# Fitting a minibinder to the surface of CheW

This site on the chemotaxis protein CheW poses a mixed chemical problem. Nonpolar side chains lie among loops that expose backbone groups, amides and charges. A binder has to displace water from the oily parts without leaving polar groups buried and unpaired.

The target sequence: MDISLRSDDQLLEIIAFMLHDQQFCVRTISIREIRGWGPVTPLPHTPPEVMGVMNLRGSVIPIVDLAIKLEMPPAQTTERSAIVVTHVRGRTIGLMVDRVSDILSVSASDLQAVPAAAGLSTSGYAEGIFARGKDMICFLNLDGIFASNAAEAWEDVA

The starting minibinder, 82 residues long: SYKPKTKPEGRFRVLMLLARLKELEEKEEDDEEDEEEKREIKKEIREILKTGRGQNEYFVGVESDEELDEAIERYFEYKRRQ

Co-folded model of the target and the binder:
Amino acid sequence: MDISLRSDDQLLEIIAFMLHDQQFCVRTISIREIRGWGPVTPLPHTPPEVMGVMNLRGSVIPIVDLAIKLEMPPAQTTERSAIVVTHVRGRTIGLMVDRVSDILSVSASDLQAVPAAAGLSTSGYAEGIFARGKDMICFLNLDGIFASNAAEAWEDVA
Amino acid sequence: SYKPKTKPEGRFRVLMLLARLKELEEKEEDDEEDEEEKREIKKEIREILKTGRGQNEYFVGVESDEELDEAIERYFEYKRRQ
């Protein structure tokens, strides 16, 4: 579901995180939990962004290298790496990020839309940009990122 | 400064820089710090475009500062059907 920007005074609670020295965010309402990076069970014959699976409280959840999904260089896993467990398109997916930055409240009116023709893959990945002075944060469109044929490859059981 | 390694990575950076530039250009009163920041933003965009990693349909063939300014204006152009 796309974020709804209803009024200039609506506040959004977001979690900010880093991929390769750039800051991105999603809404906290999309997040089930955040945990430190840990071992995943690799799977054969999966797309490059799928690092494997992890058992979280009895559920087997795919873990995705978010940098690879966004067509950036692969993440380098460190002690600061984190898994952001999200619910997107009816599924629970763990997103590996380089580190979690902060939880912020931002005004929906501060979101600058990205024009549709600004770069095909990139414009499909972003809801917009929060430019808070020099603190620039890209608000990700998780439904768009995990839509299309790549998302349907994840639906091979249903 | 930040040096993108892939084309999408560069596009994200250029989009973020453009968002900050728009914020600066919409201020009613500019000071010298704001004008310097606008110049630095455009310089960074130019450096990314030189690598080929920030390219999109708005910035195809940008080789001069004048062409960059024109491309930025097209990017910011409001074409809402009224």

Every structure and every effect on binding described here comes from computation, not measurement. Each step is compared with the parent sequence, meaning the best design so far, and all mutations are in the binder.

## The start of helix 1

Binder Glu9, early in helix 1, lies against target Met72 and Pro73, and its backbone hydrogen-bonds to target Gln22. True or false: E9F would boost the binder's predicted affinity for the target.

False; predicted affinity goes down sharply, and the variant cannot be placed on CheW with confidence. A bulky ring with no polar group may be a poor match for this position beside the target's loops.

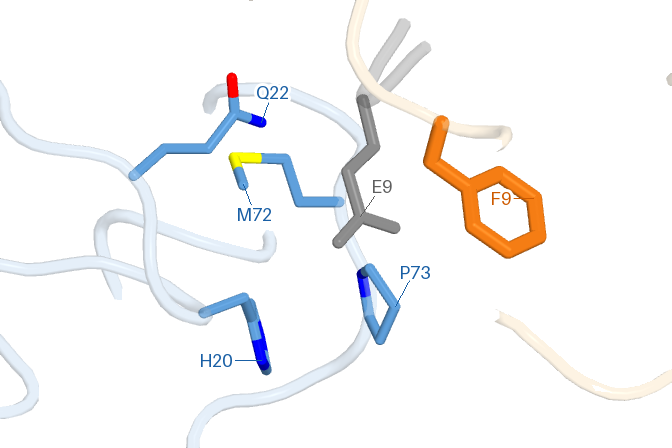
E9F laid onto the parent's pose, with the old side chain gray, the new one orange, and target His20, Gln22, Met72 and Pro73 blue. The close-ups each come from a single predicted structure, whose polar contacts are dashed; the text goes by what most predictions agree on, which may be fewer bonds.

One turn along, binder Arg13 also hydrogen-bonds to target Gln22 through its backbone. How would binding to the target shift if the binder took on R13L?

It is predicted to weaken greatly, with no dependable bound arrangement. Leucine offers the same backbone groups as arginine, so that hydrogen bond does not explain the loss.

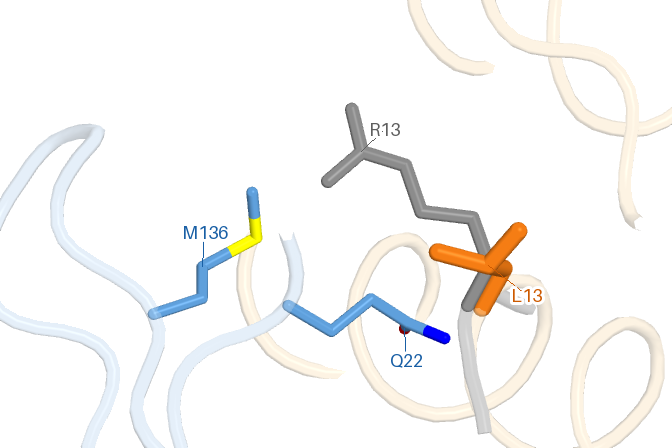
R13L superimposed on the parent's pose, near target Gln22 and Met136.

Binder Phe12 nestles among target Phe24, Leu70, Met72, Thr122, Tyr125 and Cys138, close to where binder Glu9 meets target Gln22, Met72 and Pro73. Could E9Q + F12I cost the binder some of its grip on the target?

Yes, the modelled grip loosens severely, and the binder's position becomes uncertain. Isoleucine plausibly underfills the space the ring occupies, although this step cannot separate the two mutations.

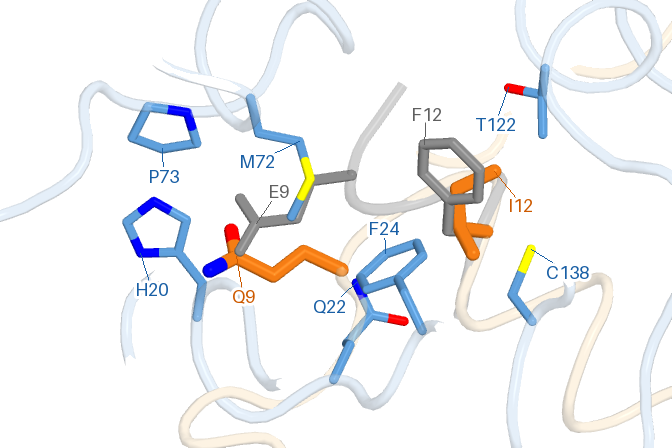
E9Q + F12I laid onto the parent's pose, with target residues including Gln22, Phe24, Met72 and Cys138.

## The binder's loop and the tip of helix 1

In a binder loop, Glu57 touches target Ala117, while Tyr58 covers target Ala117 and Ala118. True or false: E57I + Y58V would raise the computed affinity.

False; computed affinity falls steeply, and no reliable complex emerges. Both new side chains branch next to the backbone, which could distort the loop, and valine lacks tyrosine's broad face. Either mutation, or both, may be responsible.

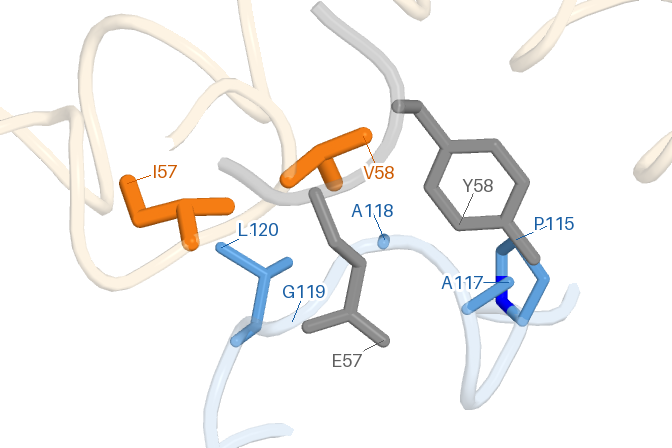
E57I + Y58V beside target Pro115, Ala117, Ala118, Gly119 and Leu120.

Binder Pro8, at the tip of helix 1, rests against target Glu71. How would binding shift with P8N?

It is predicted to strengthen, and P8N joins the parent sequence. Asn8 hydrogen-bonds to target Glu71 and the backbone of target Leu70, and touches target Thr122. The likely advantage is that an amide can donate hydrogen bonds, which proline cannot. Elsewhere, binder Glu23 bonds to the backbone of target Gly133 and binder Tyr78 reaches target Pro115, while binder Tyr2 loses its packing against target Asp21 and Gln22.

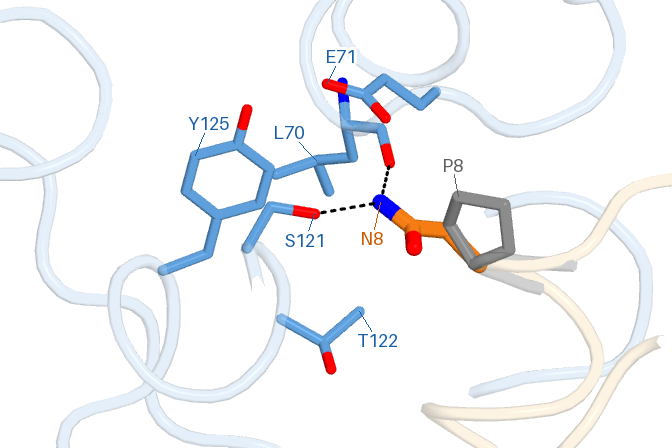
P8N with target Leu70, Glu71, Ser121, Thr122 and Tyr125.

## The middle of helix 1

Binder Met16 reaches across the target's strands to Gln22, Phe24, Ile129, Met136 and Cys138. Could M16N cost the binder some of its grip?

Yes, the predicted grip is far looser, and the model finds no convincing placement. Methionine is long, flexible and nonpolar. Asparagine probably falls short of this largely hydrophobic surface and pays a penalty for burying its amide.

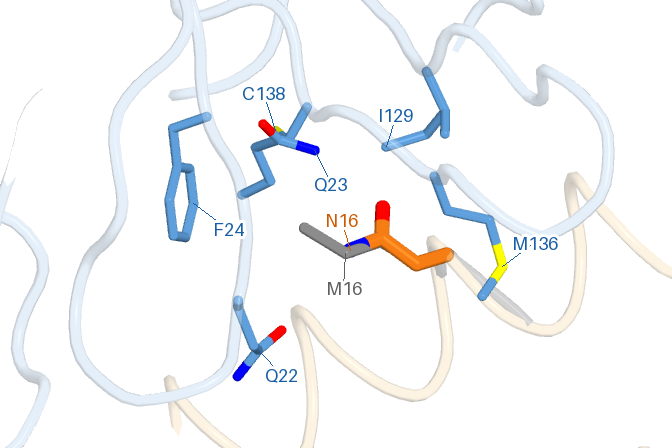
M16N overlaid on the parent's pose, among target Gln22, Phe24, Ile129, Met136 and Cys138.

Binder Ala19 sits against target Ile129, with its backbone hydrogen-bonded to target Gln112. True or false: A19I would improve the expected affinity.

False; expected affinity drops a long way, and the bound geometry is left in doubt. The helix seems to pass so close to the target here that a methyl group fits where a branched side chain does not.

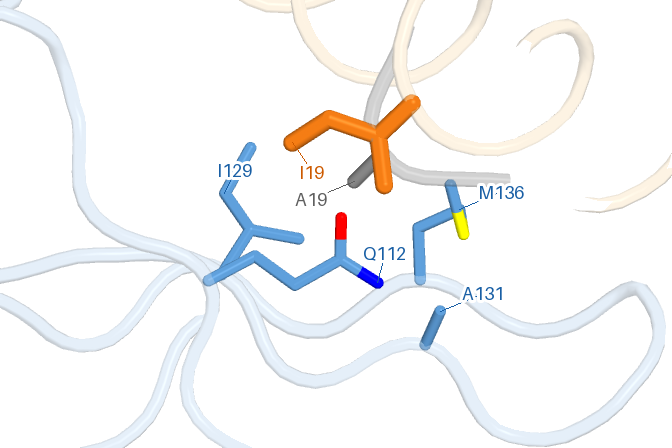
A19I facing target Gln112, Ile129, Ala131 and Met136.

Binder Leu15 makes a nonpolar contact with target Val114. How would binding respond to L15Q?

It would likely weaken a great deal, according to the model. Gln15 only grazes target Val114 and Ile129, suggesting that a polar tip cannot replace leucine's packing. Binder Tyr2 regains its packing, but binder Arg11 leaves target Leu120 and binder Glu23 loses its bond to target Gly133.

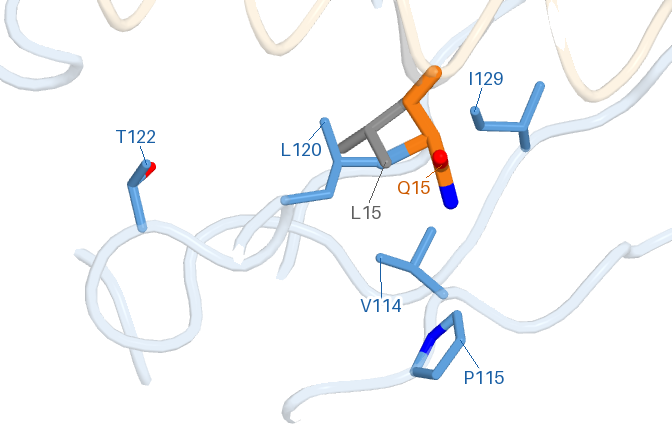
L15Q near target Val114, Pro115, Leu120, Thr122 and Ile129.

## Helix 1 and its flanking contacts

Binder Arg20 lies along target Gly133 and Met136, and binder Tyr75, in helix 3, leans on target Pro115. Could R20P + Y75K loosen the binder's hold?

Yes, the computed hold is much weaker, with no trustworthy docked structure. Proline tends to break a helix, and lysine gives up an aromatic surface suited to the target's proline ring. Their separate costs are unknown.

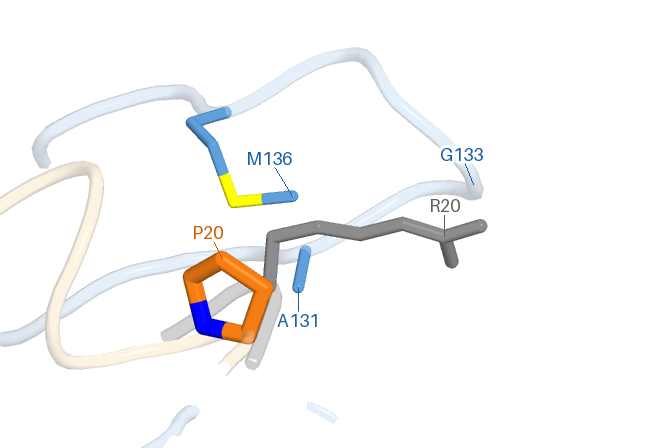
R20P beside target Ala131, Gly133 and Met136.

Back in the binder's loop, Glu57 touches target Ala117. True or false: E57I alone would boost predicted affinity.

False; predicted affinity goes down heavily, even with binder Tyr58 intact. Ile57 still touches target Ala117, but binder Lys79 parts from target Gln112 and binder Glu23 loses its bond to target Gly133. The local contact does not explain the result; an altered loop may shift how the whole binder sits.

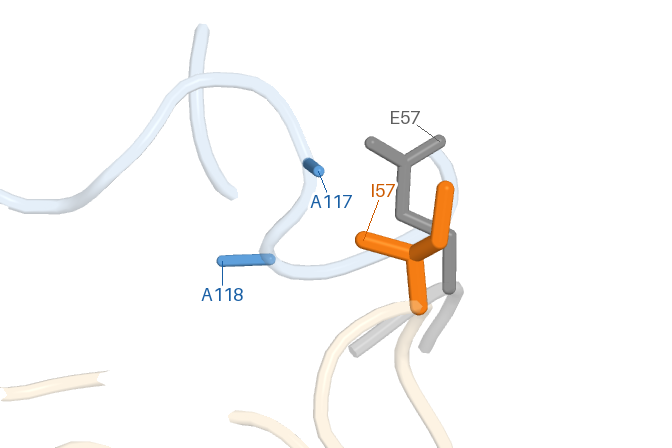
E57I next to target Ala117 and Ala118.

The ring of binder Phe12 is surrounded by target Phe24, Leu70, Met72, Thr122, Tyr125 and Cys138. How would binding shift if the binder took on F12L?

It is expected to weaken drastically, and no clear binding mode remains. Leucine is also hydrophobic, so this pocket appears to need the size and flat shape of the ring as well.

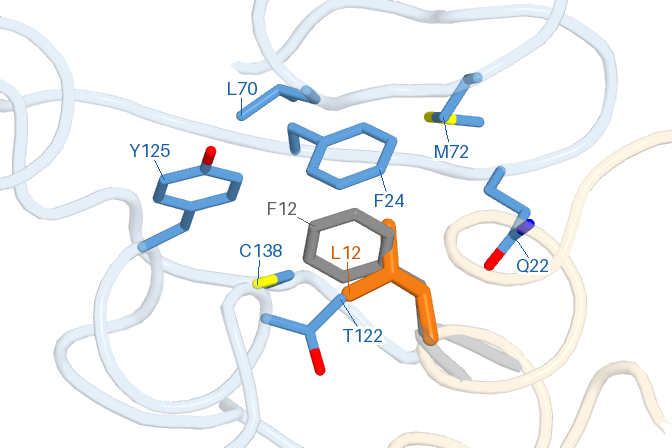
F12L laid onto the parent's pose, with target residues including Phe24, Leu70, Met72, Tyr125 and Cys138.

Binder Arg11 contacts target Leu120, while binder Glu23 touches target Ala131 and bonds to the backbone of target Gly133. Could R11P + E23D cost the binder some grip?

Yes, the modelled grip loosens greatly, and the complex is no longer well defined. Proline may disrupt the helix just before binder Phe12, and the shorter aspartate may not reach the target loop, but neither is tested alone.

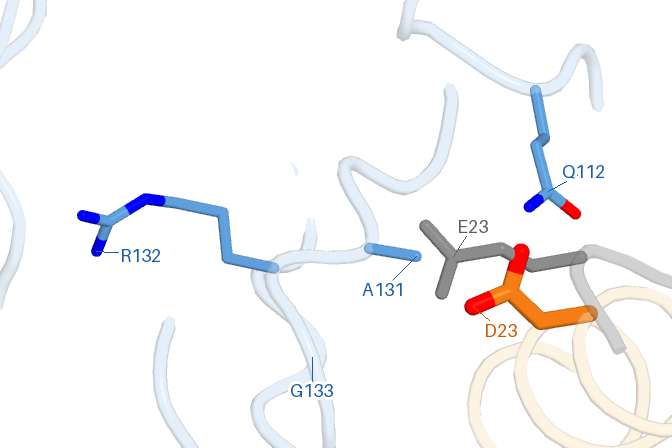
E23D with target Gln112, Ala131, Arg132 and Gly133.

## The polar rim

Binder Lys79, in helix 3, touches and hydrogen-bonds to target Gln112. True or false: K79V would increase the computed affinity.

True, computed affinity goes up, and K79V is carried forward with P8N. Val79 merely brushes target Gln112 and Ala113, and binder Met16 loses contact with target Ile129. The contacts do not account for the gain, though the lysine's hydrogen bond is evidently dispensable in the model.

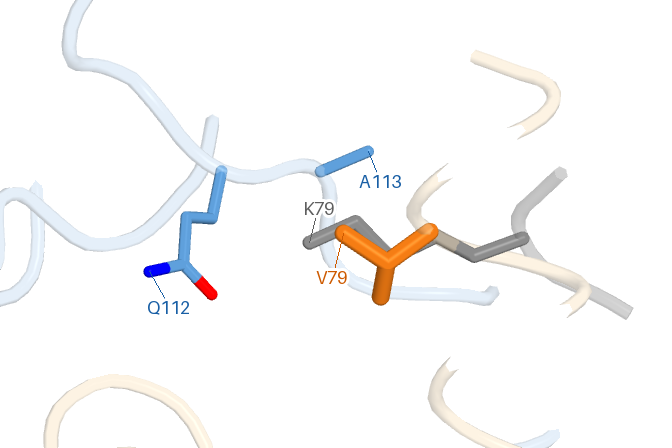
K79V near target Gln112 and Ala113.

Binder Glu9 meets target Gln22, Met72 and Pro73, and farther along helix 1, binder Glu23 meets target Ala131 and Gly133. How would binding change with E9Q + E23N?

It is predicted to strengthen, and both mutations enter the parent sequence. Gln9 keeps the old contacts, while Asn23 hydrogen-bonds to target Gln112 and the backbone of target Ala131. Binder Tyr2 regains packing with target Asp21, although binder Asn8 loses its bond to target Glu71 and binder Arg13 its bond to target Gln22. Neutral amides can both donate and accept hydrogen bonds, which may suit this rim better than carboxylates, but the credit belongs to the pair.

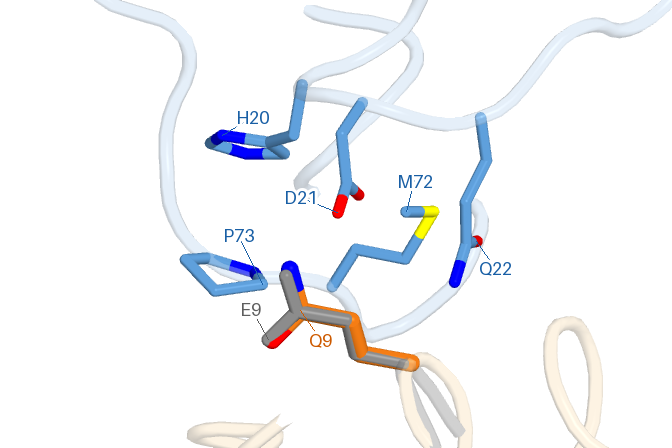
E9Q with target His20, Asp21, Gln22, Met72 and Pro73.

Binder Thr6, in the loop before helix 1, bonds to the backbone of target Glu71 and touches target Met72 and Pro73. Binder Arg13 now only skims target Gln22 and Met136. Could T6I + R13K weaken the grip?

Yes, the predicted grip loosens by a wide margin. Ile6 keeps the packing but has no hydroxyl for the hydrogen bond, and Lys13 scarcely reaches target Gln22. Binder Lys7 and Asn8 gain backbone bonds to target Glu71, while binder Tyr2, Lys5 and Leu15 lose some packing. The missing hydroxyl is a plausible cause, yet R13L also fares badly, so losing arginine may contribute.

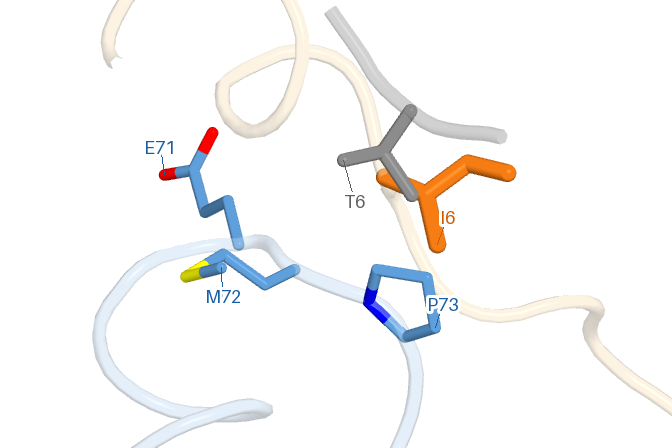
T6I beside target Glu71, Met72 and Pro73.

Binder Asn23 hydrogen-bonds to target Gln112 and Ala131, and binder Glu57 lies against target Ala117, bonded backbone to backbone. True or false: N23M + E57W would boost the expected affinity.

False; expected affinity goes down. Trp57 preserves the contacts with target Ala117, whereas Met23 rests on target Ala131 and Gly133 without hydrogen bonding. Binder Arg20 moves from target Gly133 to Lys134. Losing the amide's bonds could explain the decline, but the bulky tryptophan may share the blame.

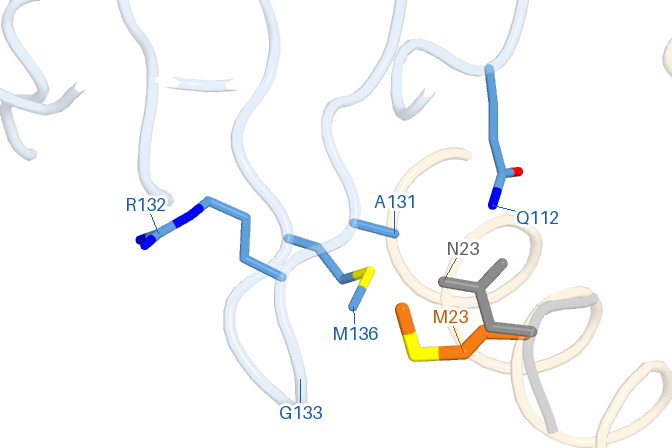
N23M among target Gln112, Ala131, Arg132, Gly133 and Met136.

## The aromatic contacts

Binder Phe12 now contacts target Phe24, Leu70, Met72, Leu120, Tyr125 and Cys138, and binder Lys22 touches target Gln112. How would binding shift with F12I + K22R?

It would likely weaken, the model predicts. Arg22 still touches target Gln112. Ile12 contacts target Gln22, Phe24, Met72 and Leu120 but misses Leu70, Tyr125 and Cys138. Binder Arg11 and Met16 also lose some packing, though binder Asn8 recovers its bond to target Glu71. An underfilled pocket would agree with F12L, but an effect of K22R cannot be excluded.

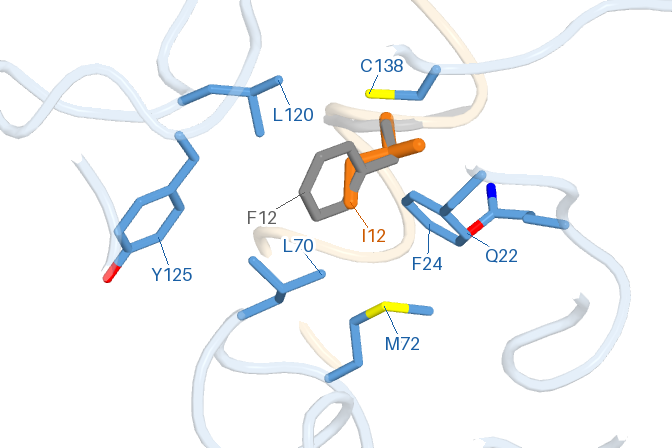
F12I with target Gln22, Phe24, Leu70, Met72, Leu120, Tyr125 and Cys138.

Binder Tyr75 rests on target Pro115. Could Y75I cost the binder some of its grip?

Yes, the computed grip loosens. Ile75 still touches target Pro115, but binder Ala19 loses its bond to target Gln112. Binder Arg20 gives up its packing and hydrogen bond with target Gly133 and approaches the like charge of target Lys134. The tyrosine ring may help set the angle at which helix 1 meets the target.

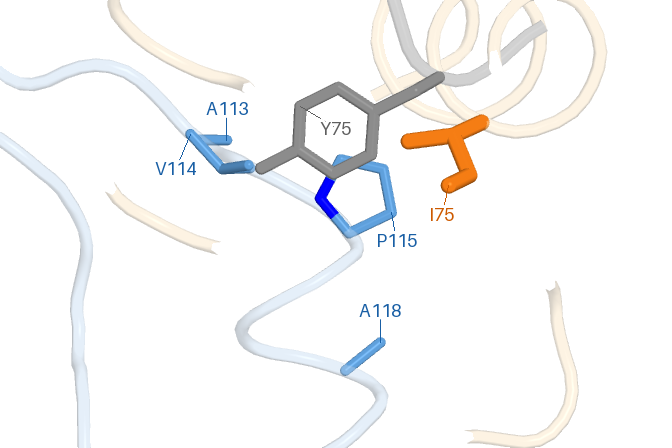
Y75I near target Ala113, Val114, Pro115 and Ala118.

## The whole interface

The best design carries P8N + E9Q + E23N + K79V. It is predicted to bind far better than the starting design, and its interface is modelled with confidence.

Its sequence: SYKPKTKNQGRFRVLMLLARLKNLEEKEEDDEEDEEEKREIKKEIREILKTGRGQNEYFVGVESDEELDEAIERYFEYVRRQ

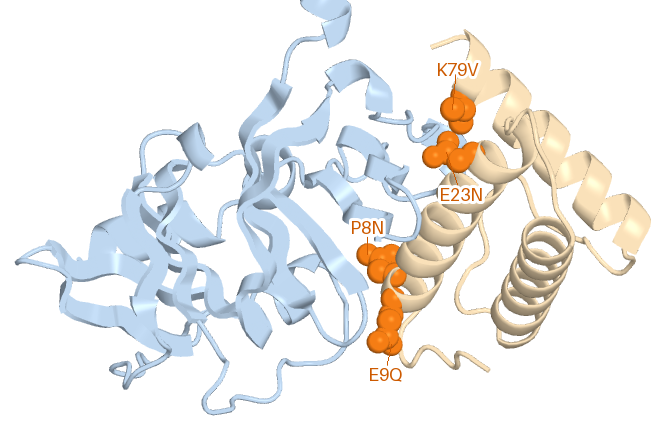
The final complex, with the target pale blue, the binder pale orange, and the side chains changed by P8N + E9Q + E23N + K79V as orange spheres.

The predictions favor a binder whose first helix presents a closely fitted nonpolar face. That means the ring of Phe12 in the pocket around target Phe24 and Tyr125, flexible Met16 across the target's strands, Leu15 against target Val114, and small Ala19 beside target Ile129. Tyr75 supports this face at target Pro115, and the binder's loop does best with Glu57 and Tyr58 at target Ala117.

Around that core, the predictions favor neutral hydrogen-bonding side chains: Thr6 and Asn8 toward the backbone of target Glu71 and Leu70, and Gln9 together with Asn23. Binder Arg13 is worth keeping although its contacts do not show why, and valine outperforms lysine at binder position 79. The changes to avoid are smaller or polar replacements in the core, extra bulk at binder position 19, large hydrophobic groups at binder positions 9 and 57, and probably proline within helix 1.